Mutating a helical minibinder against a pentatricopeptide repeat protein

A tryptophan near the start of a target helix, with an aspartate in the loop just before it, was the landmark of this site. The target was a pentatricopeptide repeat-containing protein from rosids, possibly just one domain of it, and the binder was a 74-residue minibinder. All structures and binding outcomes here were computed, not measured.

Target sequence: MRVEFKQVFDKLRGNKRFEMDTWGYNICIHAFGCWGDLGTSLSLFKEMKDSKLDSVCPDLSTYNSLIHVLCLVRKVNDALIVWEELKCSGHEPDAITYRILIQGCCKSYRLDEATKIFSEMENNGYNPDTIVYNSLIDGLFKARKVNEACQMFETMVQFGVRASTWTYNILIDGLFRNARAGAAYTLFCDLKKKGQFVDGVTYINP

Starting binder: MTKEERIEKAKEYAREVFEEIKKGGMSDNALLRIIAEIEDETRGSNPEDFDFYLDALFYYLLLEILKYLEKNNQ

Predicted starting complex, target first:
Amino acid sequence: MRVEFKQVFDKLRGNKRFEMDTWGYNICIHAFGCWGDLGTSLSLFKEMKDSKLDSVCPDLSTYNSLIHVLCLVRKVNDALIVWEELKCSGHEPDAITYRILIQGCCKSYRLDEATKIFSEMENNGYNPDTIVYNSLIDGLFKARKVNEACQMFETMVQFGVRASTWTYNILIDGLFRNARAGAAYTLFCDLKKKGQFVDGVTYINP
Amino acid sequence: MTKEERIEKAKEYAREVFEEIKKGGMSDNALLRIIAEIEDETRGSNPEDFDFYLDALFYYLLLEILKYLEKNNQ
């Protein structure tokens, strides 16, 4: 559907009666960025910043879209630059901003930065959700910080953040891969006995 | 899910986001929320399933914008 999208995009851009607003720009920035065409995404962002139309102005969603696509293509340094621009723009980061940055840092194996952003999220009064905790716990296991991963899960539970099926799959996999196969097997069996759905079959096998 | 089922769900997501916008609220979270839902629904399946679903979402979102602009520029 990328060809069909580009045809609609060209039709919108080719007719001056069609004025995309901020939301239209945000969709296009996101789509082209997800496809690896950051050049078009950044050109559209510059158009928004240079526009004299009140209906065309970068908003929080614009910055979050840029940060997200930069993280998806593993350009975390550039995502952090856009995050600083957001802070200087008069907009304030929200829970979604922190989540996409933490996820992006974890996926790029930049755990120290993910942890700093997590602390900033909390200090600014935003409560991390299941997705944020899952990203950090998974990152800590991959860094072989087993005790810290388990402590992060305990913190998650202490604050009443509901563990998901994906949370338990991360725990089982992380314990198994870090020479805690007995603990992983015990957790899998306990969750299965309670009827919790888990995809732990591959993690239990040698 | 079949490709046809994913296309129909992408159309539903696109209408949901567009209806939130029509209510006079640009939901900063609507697009990113739905992208996160698609990521979660495709977790553990073929990597191409996420890409197909997301491409369909973007296409039908832009189609909704085009339809809206065509209607309002008569």

The binder's second and third helices made most of the contacts, while its first helix reached that tryptophan, the target's W23. Each round mutated the parent sequence, meaning the best design so far, and was compared with it.

Round 1 tried D55S in helix 3, where the aspartate formed a salt bridge with the target's R2 and a hydrogen bond with its W35. Predicted binding was about the same, and the mutation was not kept. Serine lost the salt bridge but held the bond to W35, suggesting that the charge was dispensable.

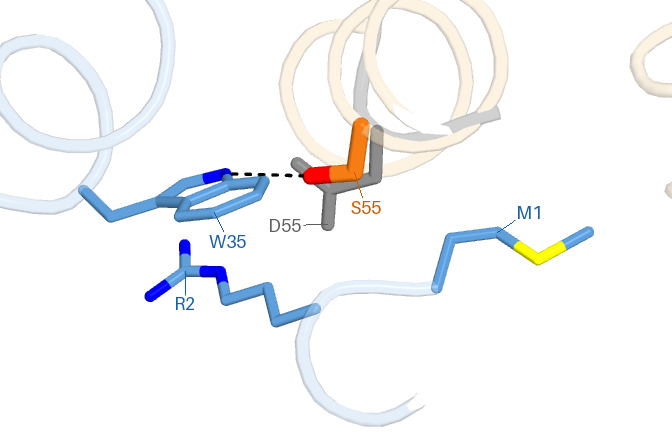
D55S beside target M1, R2 and W35, with the old side chain gray, the new one orange and target residues blue. Throughout, dashed lines are the polar contacts of just the one model drawn; the text counts only contacts that most of the models share.

In round 2, E39I replaced a helix 2 glutamate that paired with the target's K107. Computed binding went down sharply. The variant could not be placed reliably on the target, so its contacts offered no explanation, though a greasy side chain may have suited this polar spot poorly.

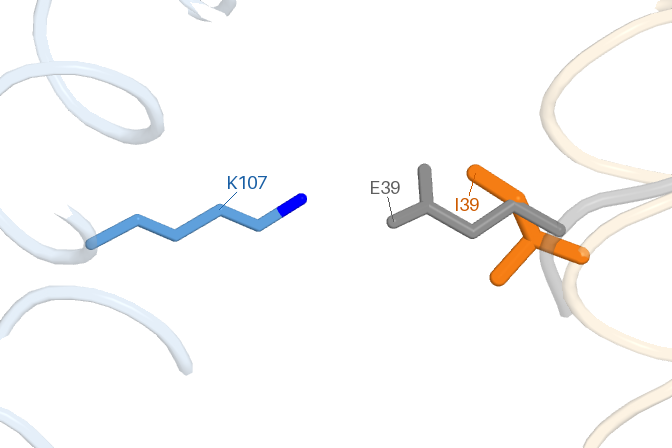
E39I overlaid on the parent's pose, with target K107.

Round 3 tested D55E, lengthening the acid that touched the target's R2 and W35. Predicted affinity decreased. Glutamate kept the salt bridge and bonded to the backbone of target M1, but lost the hydrogen bond to W35. Alongside the serine result, this pointed to that bond as the more valuable contact.

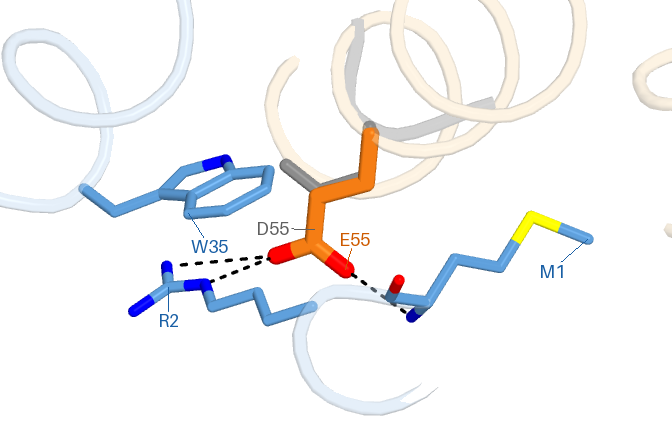
D55E with target M1, R2 and W35.

Round 4 brought F58H to helix 3, where phenylalanine sat against the target's F5, H30, A31 and C34. Computed binding hardly moved, and the parent sequence stayed. Histidine kept those neighbors and added a hydrogen bond to H30, so a flat ring of either kind apparently fit.

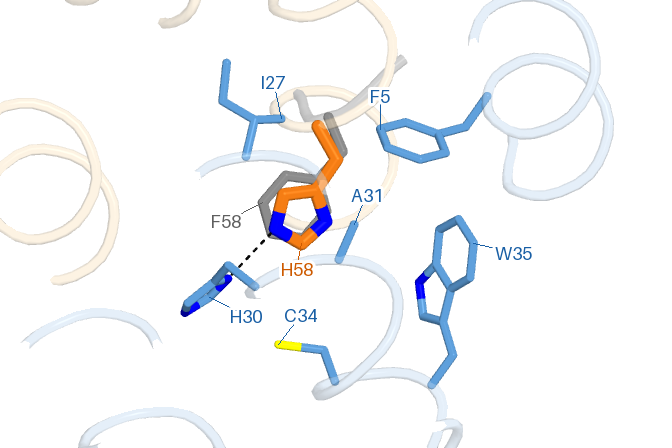
F58H among target F5, I27, H30, A31, C34 and W35.

D55V, in round 5, swapped the aspartate facing the target's R2 and W35 for a branched hydrophobe. Predicted binding was much weaker. Valine touched the target's M1, R2 and W35 but could not hydrogen bond through its side chain. Both variants lacking the W35 bond had now lost ground, and valine's modest helix propensity may have added to the cost.

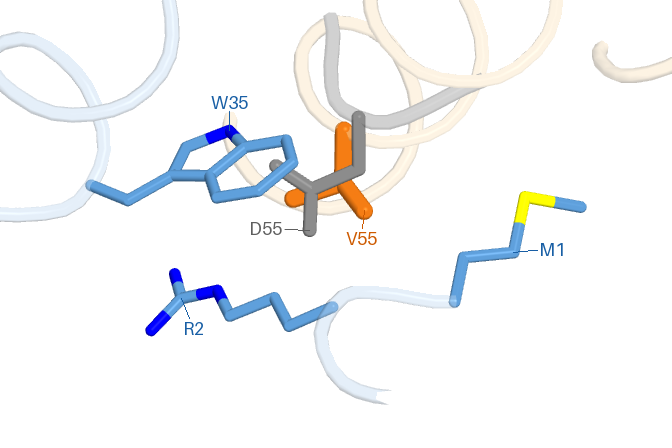
D55V next to target M1, R2 and W35.

Round 6 made R43M, at a loop arginine resting on the target's W166. The variant was predicted to bind worse. Methionine still touched the ring but could not offer a cation-pi interaction, one possible cause. Contacts also shifted elsewhere, including the loss of binder I35 against target H30.

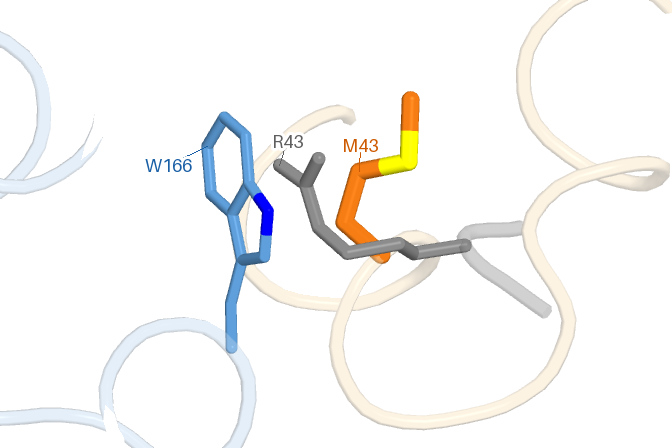
R43M with target W166.

In round 7, L32S changed a helix 2 leucine nestled among the target's H30, N64, H68 and I96. Predicted affinity decreased steeply. Serine only grazed those residues, and was probably too small and polar to fill the space between them.

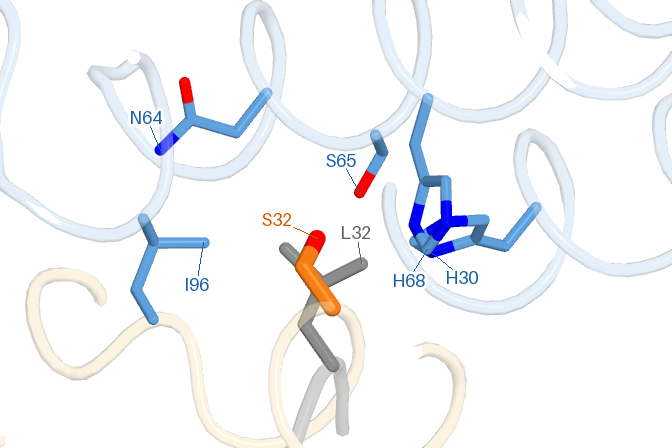
L32S among target H30, N64, S65, H68 and I96.

Round 8 tried A36G, one turn along helix 2, where alanine just brushed the target's R99. Predicted binding was essentially unchanged, and glycine was not adopted. It made no lasting contact with the target, which suggested that the methyl group had contributed little.

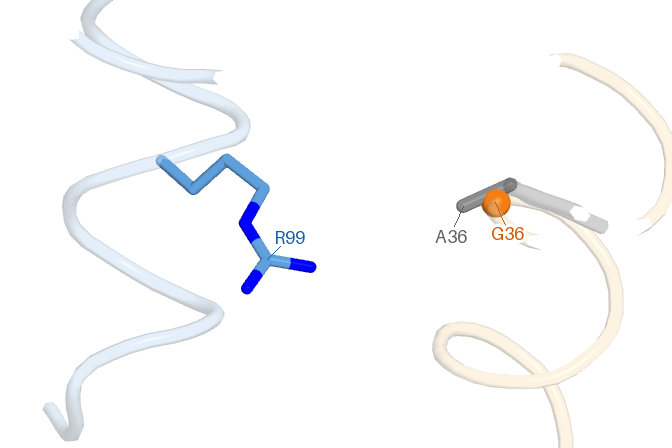
A36G near target R99.

Round 9 tried A36R at the same alanine beside the target's R99. Predicted binding was stronger, and this became the parent sequence. Arginine reached the target's I131, while binder A30 and L31 gained contact with target W23. The added packing presumably outweighed having a like charge near R99. The salt bridge from binder E39 to target K107 disappeared, so its loss alone was unlikely to explain round 2.

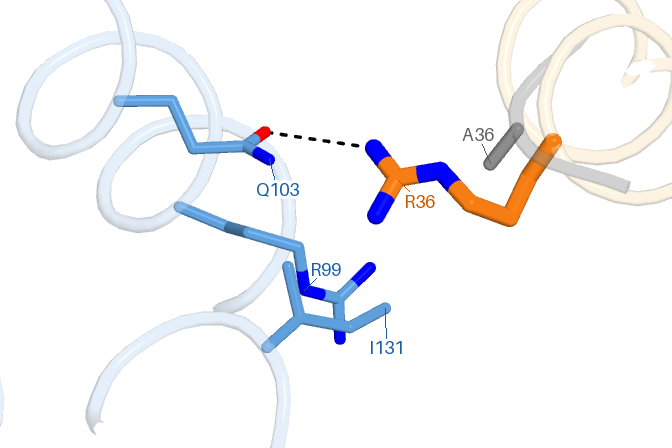
A36R with target R99, Q103 and I131.

With R36 in place, round 10 made Y59F in helix 3, where tyrosine lay across the target's M1, E4, F5 and V8. Computed binding went down. Phenylalanine touched the same residues, so the local contacts did not explain the drop, although the hydroxyl may have suited this partly polar edge.

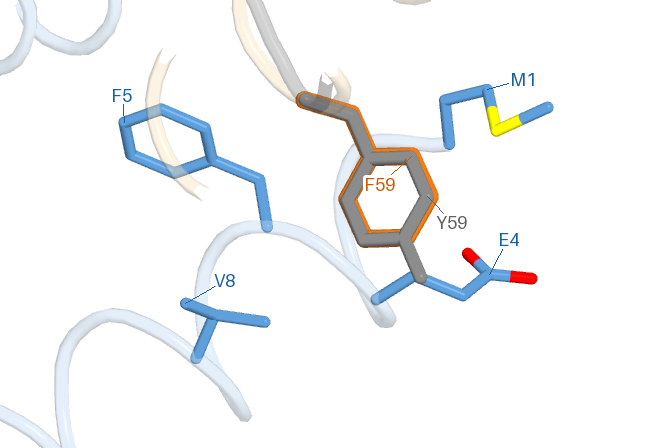
Y59F against target M1, E4, F5 and V8.

Round 11 tested R36L, replacing the arginine that touched the target's I131 and sat near its R99. Predicted affinity decreased. Leucine met the target's R99 and I100 but no longer contacted I131, and binder L31 lost target W23 and H30. Removing the charge repulsion was not enough, so reach seemed to matter more here.

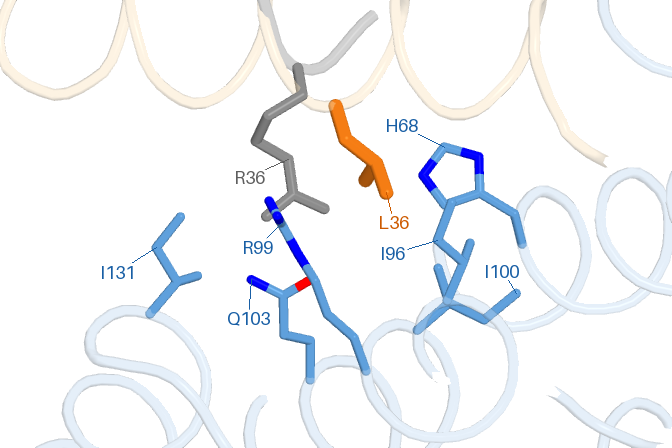
R36L with target H68, I96, R99, I100, Q103 and I131.

In round 12, L66K altered a helix 3 leucine surrounded by the target's V8, K11, L12 and F18. This design was predicted to bind far worse. Lysine retained only L12, probably because a positive charge fit badly in a greasy patch bordered by K11.

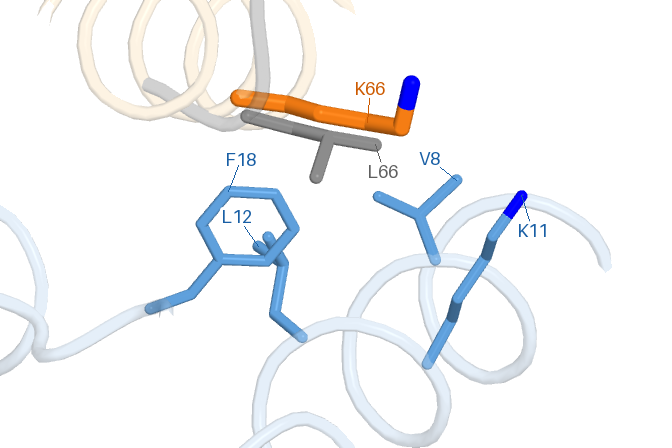
L66K with target V8, K11, L12 and F18.

Round 13 introduced L32Q at the leucine contacting the target's H30, N64 and H68. Computed binding fell a long way, and no dependable bound arrangement emerged. Since glutamine is close to leucine in size, this result and the serine one suggested that the position needed hydrophobicity as well as bulk.

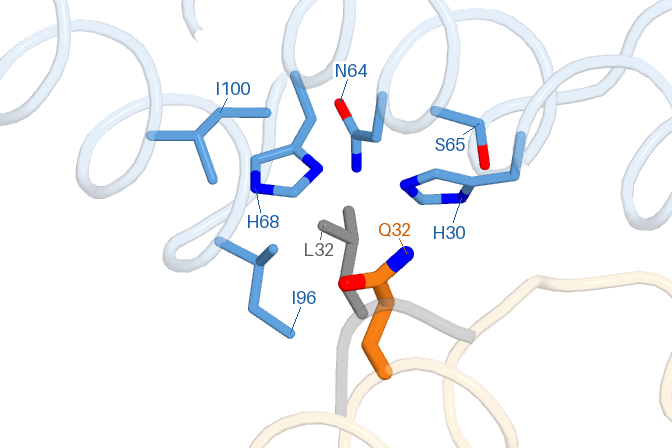
L32Q overlaid on the parent's pose, with target H30, N64, S65, H68, I96 and I100.

Round 14 made L63G, at a helix 3 leucine that only skimmed the target's V8. Predicted binding was far weaker, and the binder's placement became uncertain. So light a contact could hardly account for that. Glycine may instead have destabilized the helix carrying much of the interface.

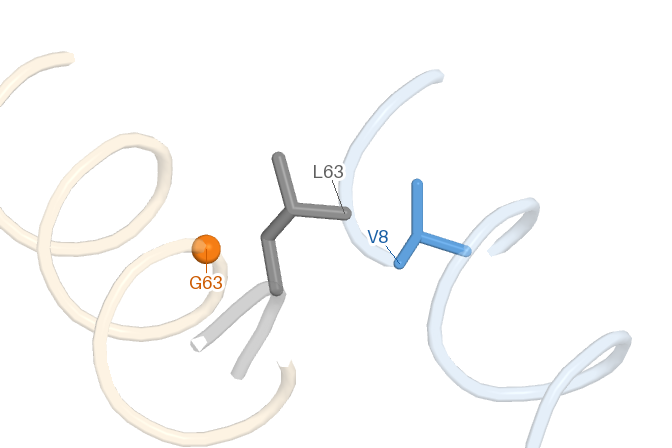
L63G near target V8.

Next door, round 15 tried L62E, where leucine was enclosed by the target's F5, V8, F9, L12 and C28. Predicted affinity decreased drastically, leaving no trustworthy complex to inspect. The likely reason was the cost of burying a carboxylate in a hydrophobic pocket with no countercharge.

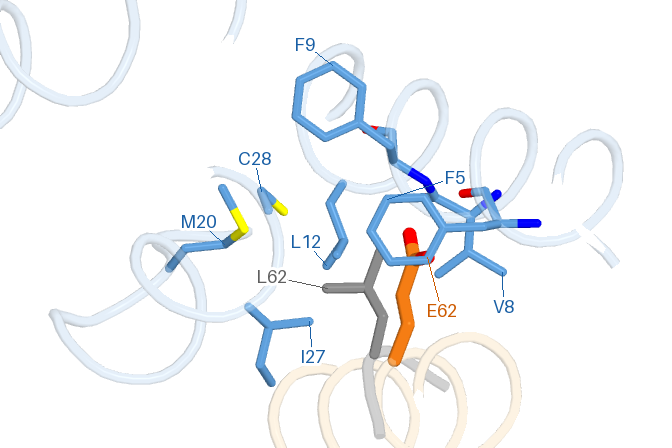
L62E overlaid on the parent's pose, with target F5, V8, F9, L12, M20, I27 and C28.

Round 16 tested L69Y, late in helix 3, where leucine leaned on the target's F18. Computed binding went down heavily. Tyrosine touched the target's F18 through D21 and hydrogen bonded to D21 and the G24 backbone, but the binder shifted and its N29 lost a hydrogen bond to target N64. The larger ring apparently gained its contacts by disturbing the overall fit.

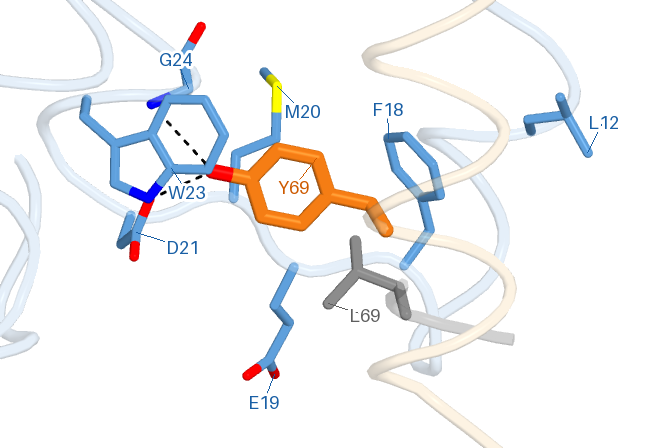
L69Y with target L12, F18, E19, M20, D21, W23 and G24.

In round 17, I21K changed a helix 1 isoleucine lying against the target's W23. Predicted affinity increased, and the mutation joined A36R in the parent sequence. Lysine kept the W23 contact and formed a salt bridge with the target's D21. Its long hydrocarbon stem and charged tip likely served the ring and the acid at once.

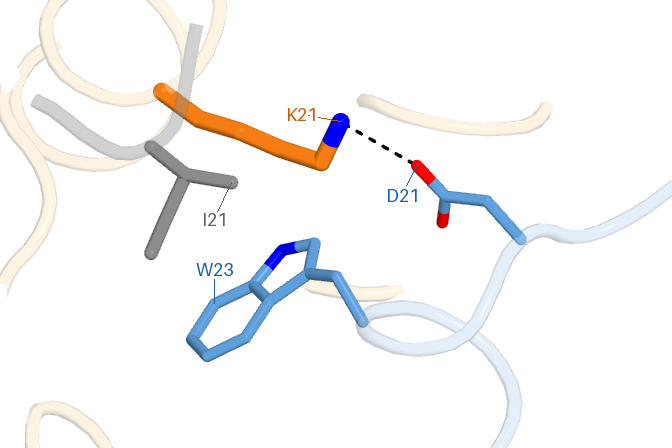
Binder mutation I21K with target D21 and W23.

Round 18 made L66I, at the leucine touching the target's V8, K11, L12 and F18. Predicted binding was much weaker. Isoleucine made only faint contact with V8 and L12, and the salt bridge from binder K21 to target D21 was lost. With lysine also faring badly, the patch seemed to need leucine's shape as well as its hydrophobicity.

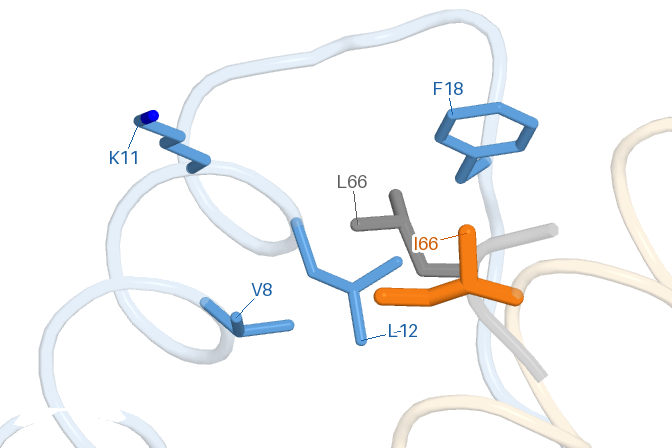
L66I with target V8, K11, L12 and F18.

The best design overall was I21K+A36R, which was predicted to bind better than the starting binder and had a confidently modeled interface.

Its sequence: MTKEERIEKAKEYAREVFEEKKKGGMSDNALLRIIREIEDETRGSNPEDFDFYLDALFYYLLLEILKYLEKNNQ

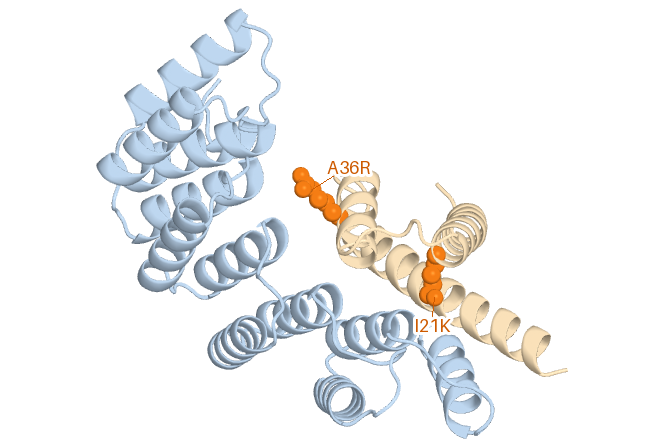
The whole final complex, with the target pale blue, the binder pale orange and the side chains that differ from the start as orange spheres.

For this target, the predictions favored a hydrophobic core of binder leucines: L62 in the pocket around target F5, F9 and C28, L66 against target V8, L12 and F18, and L32 between target H30 and H68. Binder position 58 accepted either phenylalanine or histidine, and position 59 preferred tyrosine to phenylalanine. At the rim, they favored a short hydrogen-bonding side chain at 55 for target W35, lysine at 21 for target W23 and D21, and arginine at 36 to reach target I131. They disfavored polar or charged replacements for the core leucines, isoleucine at 66, glycine at 63, a bulky ring at 69, and the hydrophobic swaps tried at binder E39, R43 and D55.